Designing a minibinder against an MJ0042 family finger-like domain protein

The target is an MJ0042 family finger-like domain-containing protein from Geodermatophilaceae, and the sequence used here may be just one domain of it. The binding site centers on the strands and loops near its C-terminus, where hydrophobic side chains and backbone groups lie within reach.

Target sequence: MSDPTGEPDRRLDGNAAAGVLTEMMTLDPTTAMVTCAHCGNRSALGAHLVYADAPAMVVRCPGCMQVVMRCASDEGGRRLEMSGVLLLAAPPAG

Starting binder: NHHHQAQQQELQQRLQDARDLRRAKRDLREIMREMGYSEAEVREEVRMARASALLALPMFGGGGGLKPSVDDLMAQLLRNTTRYLRRQLAAQQ

Predicted complex (target, then binder):
């Protein structure tokens, strides 16, 4: 069973993590839900763990610690990989 | 002429995304049928992947490079579901 025993990068604190998630996803992290493709856990976007792995940001499932998303920015633009996502859900806009 | 080259590259990428999505749908249908799911359930999985892709699409704001298409995001999500289902089936052995 894999865990974050490797020290890939520095984990962002709560305010920094929330800022990154909001910018990266443009979703409300308190109401948007992510279903993990590794363990099936459903949790709010804001509950996920965010790590800086320059030039990328890595988002991990709070239930199993496996990577659900990676976002990298370079001269070619922004790339989002959602290798650990089964579903994204958000409340209907009002 | 740079406009023509960029337009050709975009078209080629969109055609590749469509092929990738068709392949992802085929693979998903295959595992779902092996697990006994109906055609209606396969269509529902595809519909849910599209909904998720549409939610994710705005996250690729104004970069200088090619941004992903809905097809590309759908293909990623359907491949994730296929992998998940294969693991679920194996765990039931």

The 93-residue binder meets this site with its second and third helices and the loop between them. All structures and effects on binding here are a model's predictions, not measurements. Every substitution is in the binder, and each mutant is compared with the template, the best design so far.

1. M48Y changes a helix 2 methionine that only grazes target L87. The variant is dropped, as it is predicted to bind worse. The tyrosine does pack against L87, and binder L66 gains a backbone hydrogen bond to target G76, but binder L55 loses target A90. The rigid ring may nudge the helix out of place.

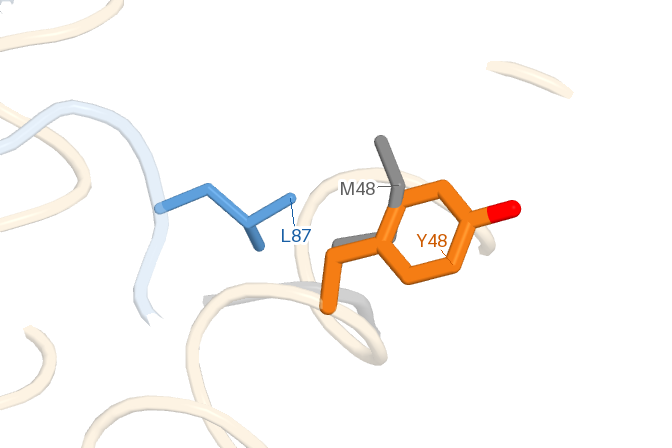
M48Y beside target L87, with the old side chain in gray, the new one in orange and target residues in blue. Each close-up shows one of several predicted models, with close polar atoms joined by dashes; a bond that most other predictions lack is treated as absent in the text.

2. F60Y+T81I alters a helix 2 phenylalanine resting on target R79 and L80, and a helix 3 threonine that brushes target L86. Predicted binding heads sharply downward. The model cannot place this mutant reliably. A hydroxyl may be unwelcome in the hydrophobic contact at 60, but either substitution could be responsible.

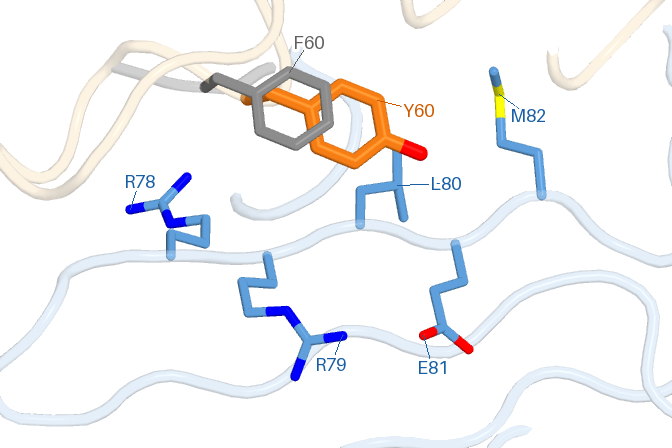
F60Y near target R78 through M82, with the mutant laid onto the template's pose.

3. A56F replaces a small helix 2 residue that sits against target M82. The model expects binding to fall steeply. The ring reaches target M69, L80, M82, V85 and L88, yet binder M59 comes away from target M24 and L80, and binder F60 from target R79. The added bulk probably props the helix away from its other contacts.

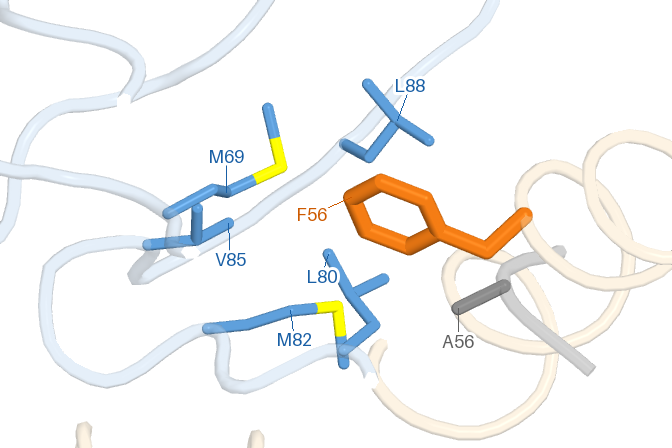
A56F among target M69, L80, M82, V85 and L88.

4. S52A removes the hydroxyl from a helix 2 serine that packs against target L88 and hydrogen-bonds to its backbone. The prediction is a much worse binder. No dependable bound arrangement emerges. Since alanine is nearly the same size, the missing hydrogen bond is the likely cause.

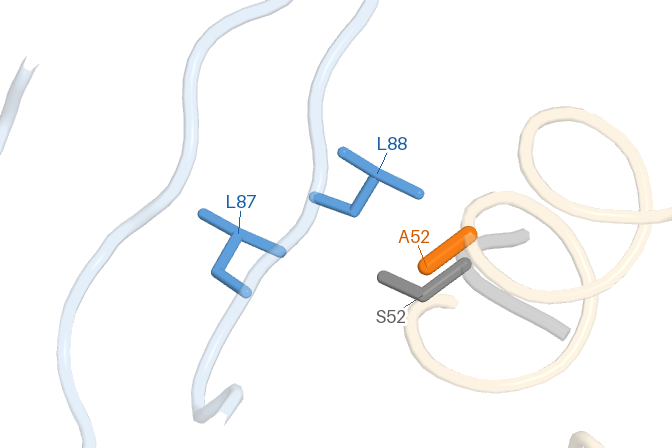
S52A beside target L87 and L88.

5. L77F enlarges a helix 3 leucine lying against target M82 and V85. This variant is set aside, with weaker predicted binding. Phenylalanine keeps both partners and adds target L88, while binder L55, M59 and F60 lose target A90, M24 and R79, respectively. As at 56, a ring in the middle of the interface seems to unseat the surrounding contacts.

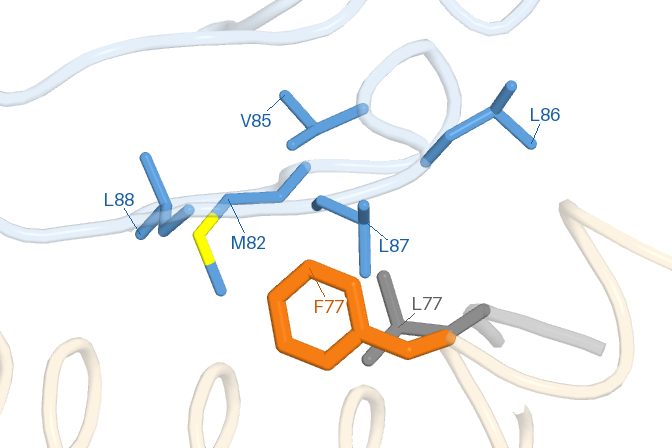
L77F with target M82 and V85 through L88.

6. F60M+N80D changes the phenylalanine on target R79 and L80, along with a helix 3 asparagine that hydrogen-bonds to the backbone of target M82 and V85 and packs against S83 and V85. Computed binding goes a long way down. The mutant has no trustworthy pose. Aspartate adds a charge and cannot donate hydrogen bonds as the amide does, though this pair alone cannot assign blame.

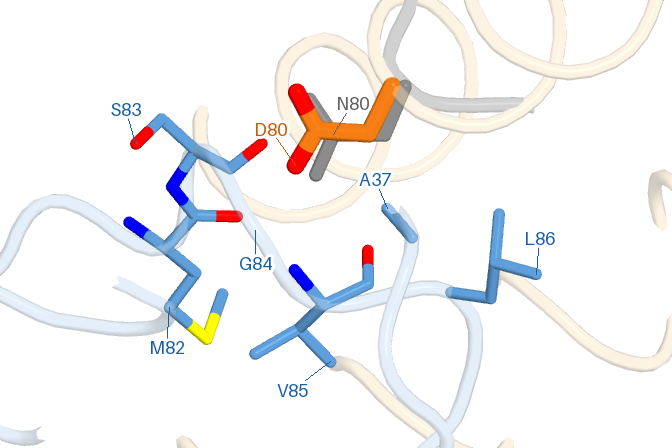
N80D near target A37 and M82 through L86, with the mutant laid onto the template's pose.

7. N80F changes only that asparagine, the partner of the target's M82 and V85 backbone. Binding is expected to fall a great deal. Again the model finds no convincing placement. Phenylalanine has no polar side-chain atoms to offer the backbone, and it may also be too large.

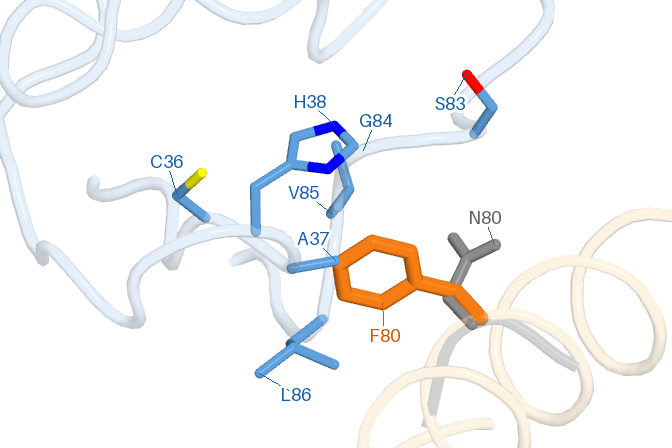
N80F near target A37, H38 and S83 through L86, with the mutant laid onto the template's pose.

8. N80H puts a polar ring in place of the same amide, next to target M82, S83 and V85. It is modelled as a far worse binder. Its position on the target is uncertain too. Histidine can form hydrogen bonds, so polarity alone appears insufficient, and asparagine's size and geometry probably matter.

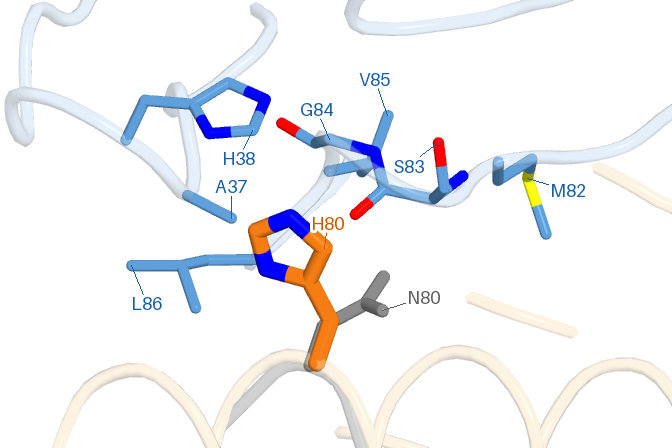
N80H near target A37, H38 and M82 through L86, with the mutant laid onto the template's pose.

9. P58A replaces a helix 2 proline that scarcely meets target T26. The variant is a keeper, predicted to bind better, and becomes the template. Alanine makes no lasting target contact, but the pose shifts. Binder M59 trades target M24, M25 and L80 for P29 and A32, and binder F60 gains target M69. Proline disrupts a helix's backbone hydrogen bonding, so removing it plausibly lets helix 2 settle differently.

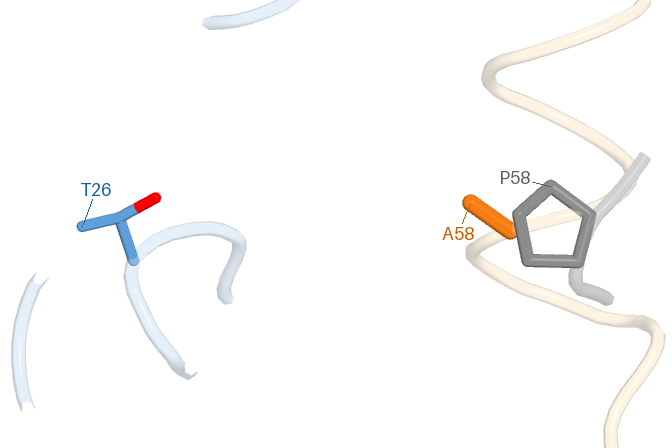
P58A beside target T26.

10. N80L revisits the asparagine, which in the new template still bonds to the backbone of target M82 and V85 and touches S83. Predicted binding turns steeply downward. The model gives no reliable complex. Leucine is close to asparagine in size and branching, which points to the amide's hydrogen bonds as the missing ingredient.

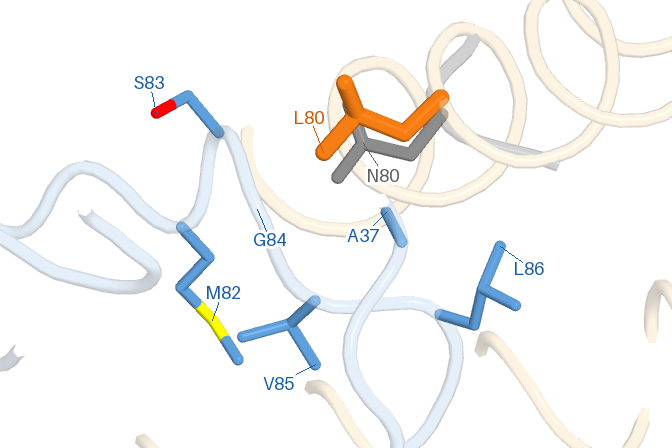
N80L near target A37 and M82 through L86, with the mutant laid onto the template's pose.

11. G61D+L66N changes a helix 2 glycine that skims target R78 and a loop leucine packed against target R78, R79 and L80. The model expects binding to hold, so the template stays. D61 finds no steady partner, and N66 hydrogen-bonds to the backbone of target G76. Binder F60 swaps target M69 for C71, R78 and R79, while binder L73 loses target M82 and binder R87 its bond to target A37. Gains and losses may simply cancel.

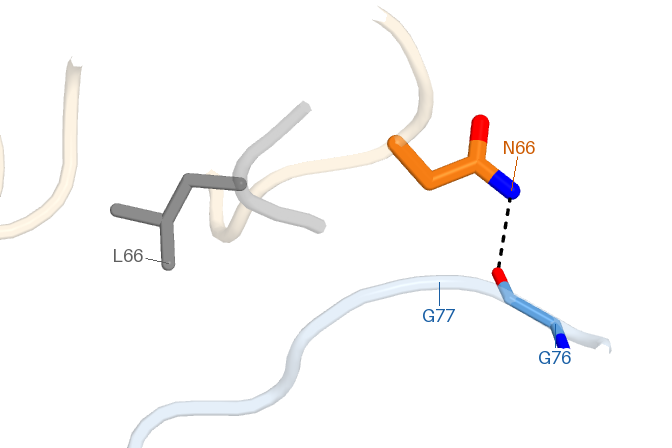
L66N beside target G76 and G77, with the template laid onto the new pose.

12. L66D puts a negative charge where the leucine lies along target R78, R79 and L80. The forecast is essentially no change in binding. Aspartate only brushes target G77 and R78, forming no salt bridge with the nearby arginines. The leucine's packing apparently contributes little.

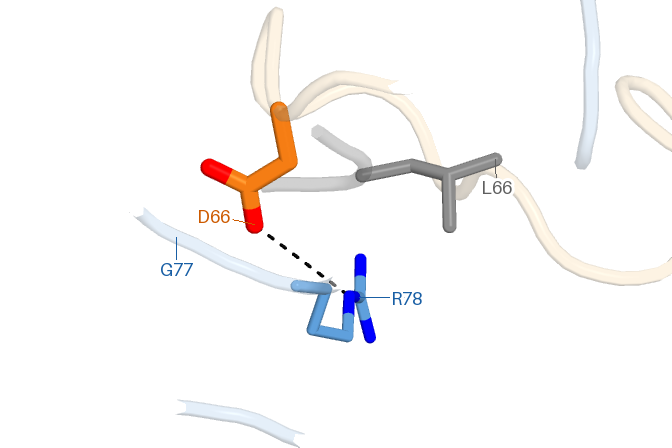
L66D beside target G77 and R78, with the template laid onto the new pose.

13. L66M offers a more flexible hydrophobic side chain to the same target stretch, R78 through L80. The variant shows no real gain or loss in predicted binding and is not kept. Methionine makes only glancing contact with target G76 and R78, and binder L73 loses target M82. This loop position seems to tolerate very different side chains.

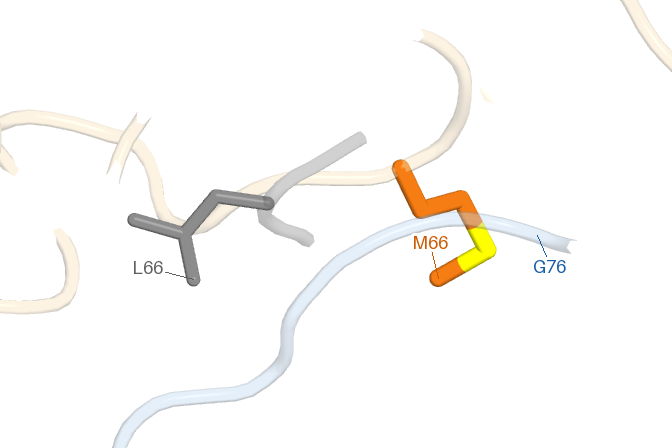
L66M beside target G76, with the template laid onto the new pose.

14. S52P+K67L replaces the serine bonded to target L88 and a loop lysine whose backbone pairs with that of target R78. Modelled binding moves far downward. Proline still packs against L88 but loses the hydrogen bond, and L67 hardly reaches R78, although binder L77 gains target M82. The result fits S52A, but the proline's effect on the helix or the lost loop bond could also contribute.

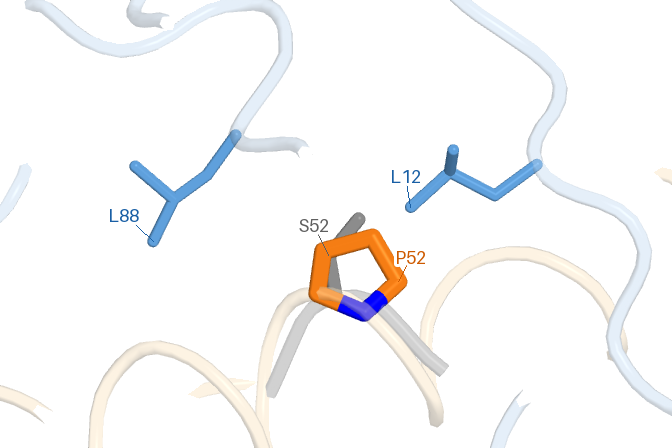
S52P with target L12 and L88, with the template laid onto the new pose.

15. Q76H changes a helix 3 glutamine that hydrogen-bonds to the backbone of target M82. Binding is expected to fall. Histidine holds no steady target contact, and binder L73 also loses M82. The shorter, stiffer side chain probably cannot reach the backbone as glutamine does.

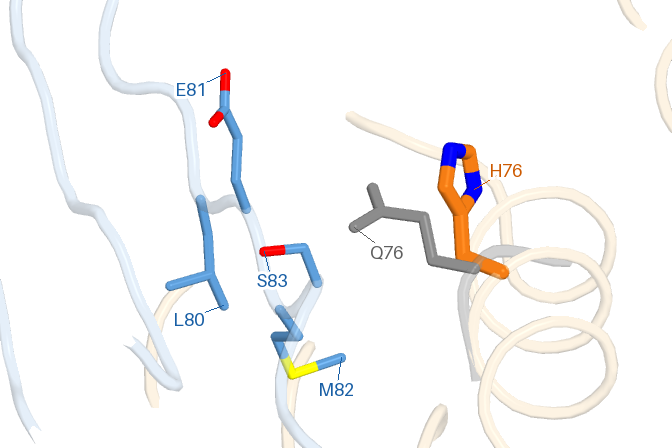
Q76H beside target L80, E81, M82 and S83.

16. E45R+M59I changes two helix 2 residues, a glutamate with no stable target contact and the methionine on target P29 and A32. The pair gives a better predicted binder and becomes the template. R45 packs against target L87, as binder M48 now does, while I59 keeps P29 and gives up A32. Arginine's long side chain may extend the interface, but neither substitution is tried alone, so the credit cannot be divided.

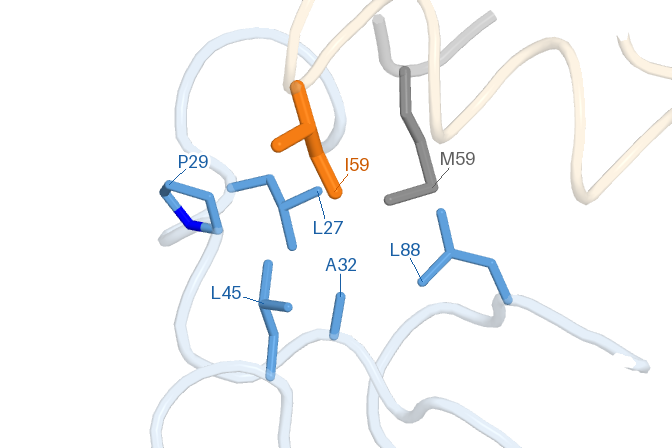
M59I with target L27, P29, A32, L45 and L88.

17. P68N replaces a loop proline in light contact with target R78, R79 and L80. This variant is carried forward as the template, with stronger predicted binding. Asparagine packs against target L80 and hydrogen-bonds to its backbone. Binder G64 and G65 gain hydrogen bonds to target R78, and binder L66 gains packing on R79, though binder L73 loses L80. Trading proline for a flexible hydrogen-bonding residue likely lets the loop lie closer along the target strand.

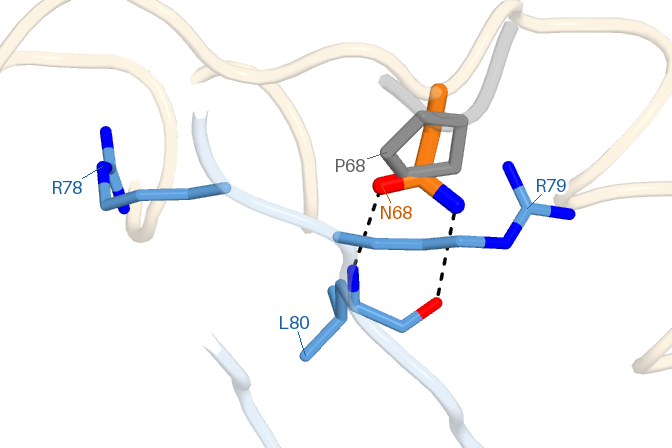
P68N beside target R78, R79 and L80.

18. D72S+Y84R changes two helix 3 residues, an aspartate in a salt bridge with target R79 and a tyrosine resting on target L86. Predicted binding stays about level, and the template is unchanged. S72 has no lasting target contact. R84 keeps L86 and bonds to the backbone of target A37 and H38, while binder N80 adds a bond to the backbone of target S83. These may offset the lost salt bridge.

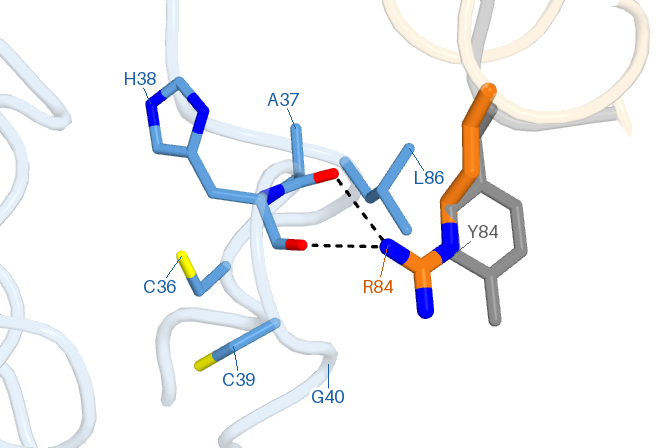
Y84R with target C36 through G40 and L86.

19. F60M, now on its own, replaces the ring that packs against target M69 and L80, at a position whose backbone bonds to target R78. The model expects binding to hold, and the substitution is not kept. Methionine retains L80 and the R78 bond but loses M69. Binder G61 takes over from G64 in bonding to R78, and binder L66 gains target L80. A ring seems dispensable here, which suggests N80D drove the earlier F60M+N80D result, although the template differed then.

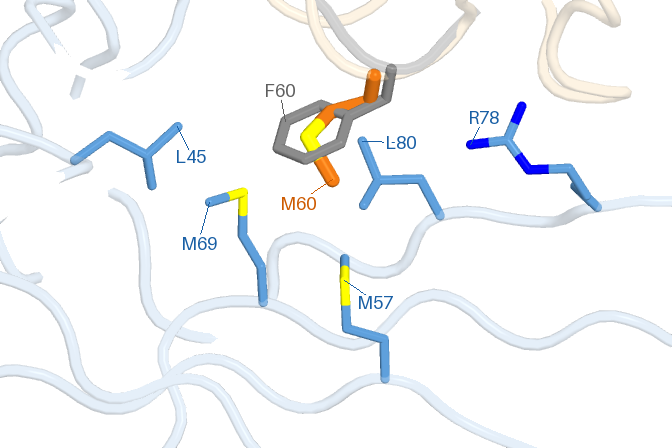
F60M with target L45, M57, M69, R78 and L80.

The best design is mutant 17, which carries E45R+P58A+M59I+P68N. It is predicted to bind far better than the starting binder, with a confidently modelled interface.

Final binder: NHHHQAQQQELQQRLQDARDLRRAKRDLREIMREMGYSEAEVRERVRMARASALLALAIFGGGGGLKNSVDDLMAQLLRNTTRYLRRQLAAQQ

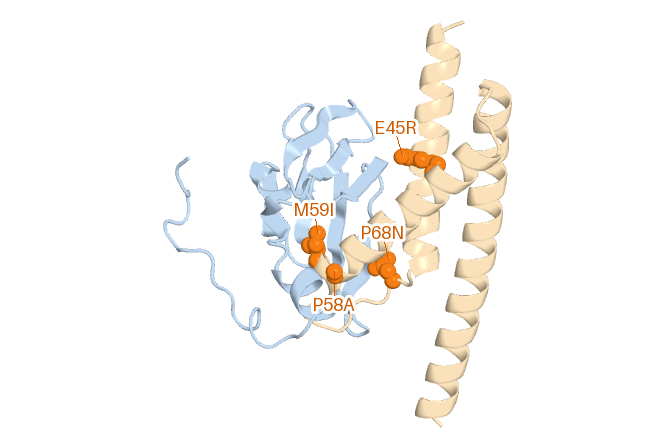
The final complex, with the target in pale blue, the binder in pale orange and side chains that differ from the start as orange spheres.

Above all, the predictions favor well-fitted polar side chains that hydrogen-bond to the target's backbone. On the binder, that means serine at 52 for target L88, asparagine at 80 for target M82 and V85, glutamine at 76 for target L80 and M82, and asparagine at 68 for target L80. Positions 52 and 80 look least forgiving, since every mutant that alters either is predicted to bind far worse.

Around these bonds, the model prefers modest hydrophobic packing: a small residue at binder 56 against target M82, leucine at 77 against target V85, and phenylalanine or methionine at 60 against target L80. R45 and I59 are favored as a pair, reaching target L87 and P29. The binder's loop pairs with target R78 through its backbone, and the side chain at 66 can vary.

The predictions argue against prolines at binder 58 and 68, and against aromatic rings at 48, 56 and 77, where added packing comes with lost contacts elsewhere and weaker computed binding.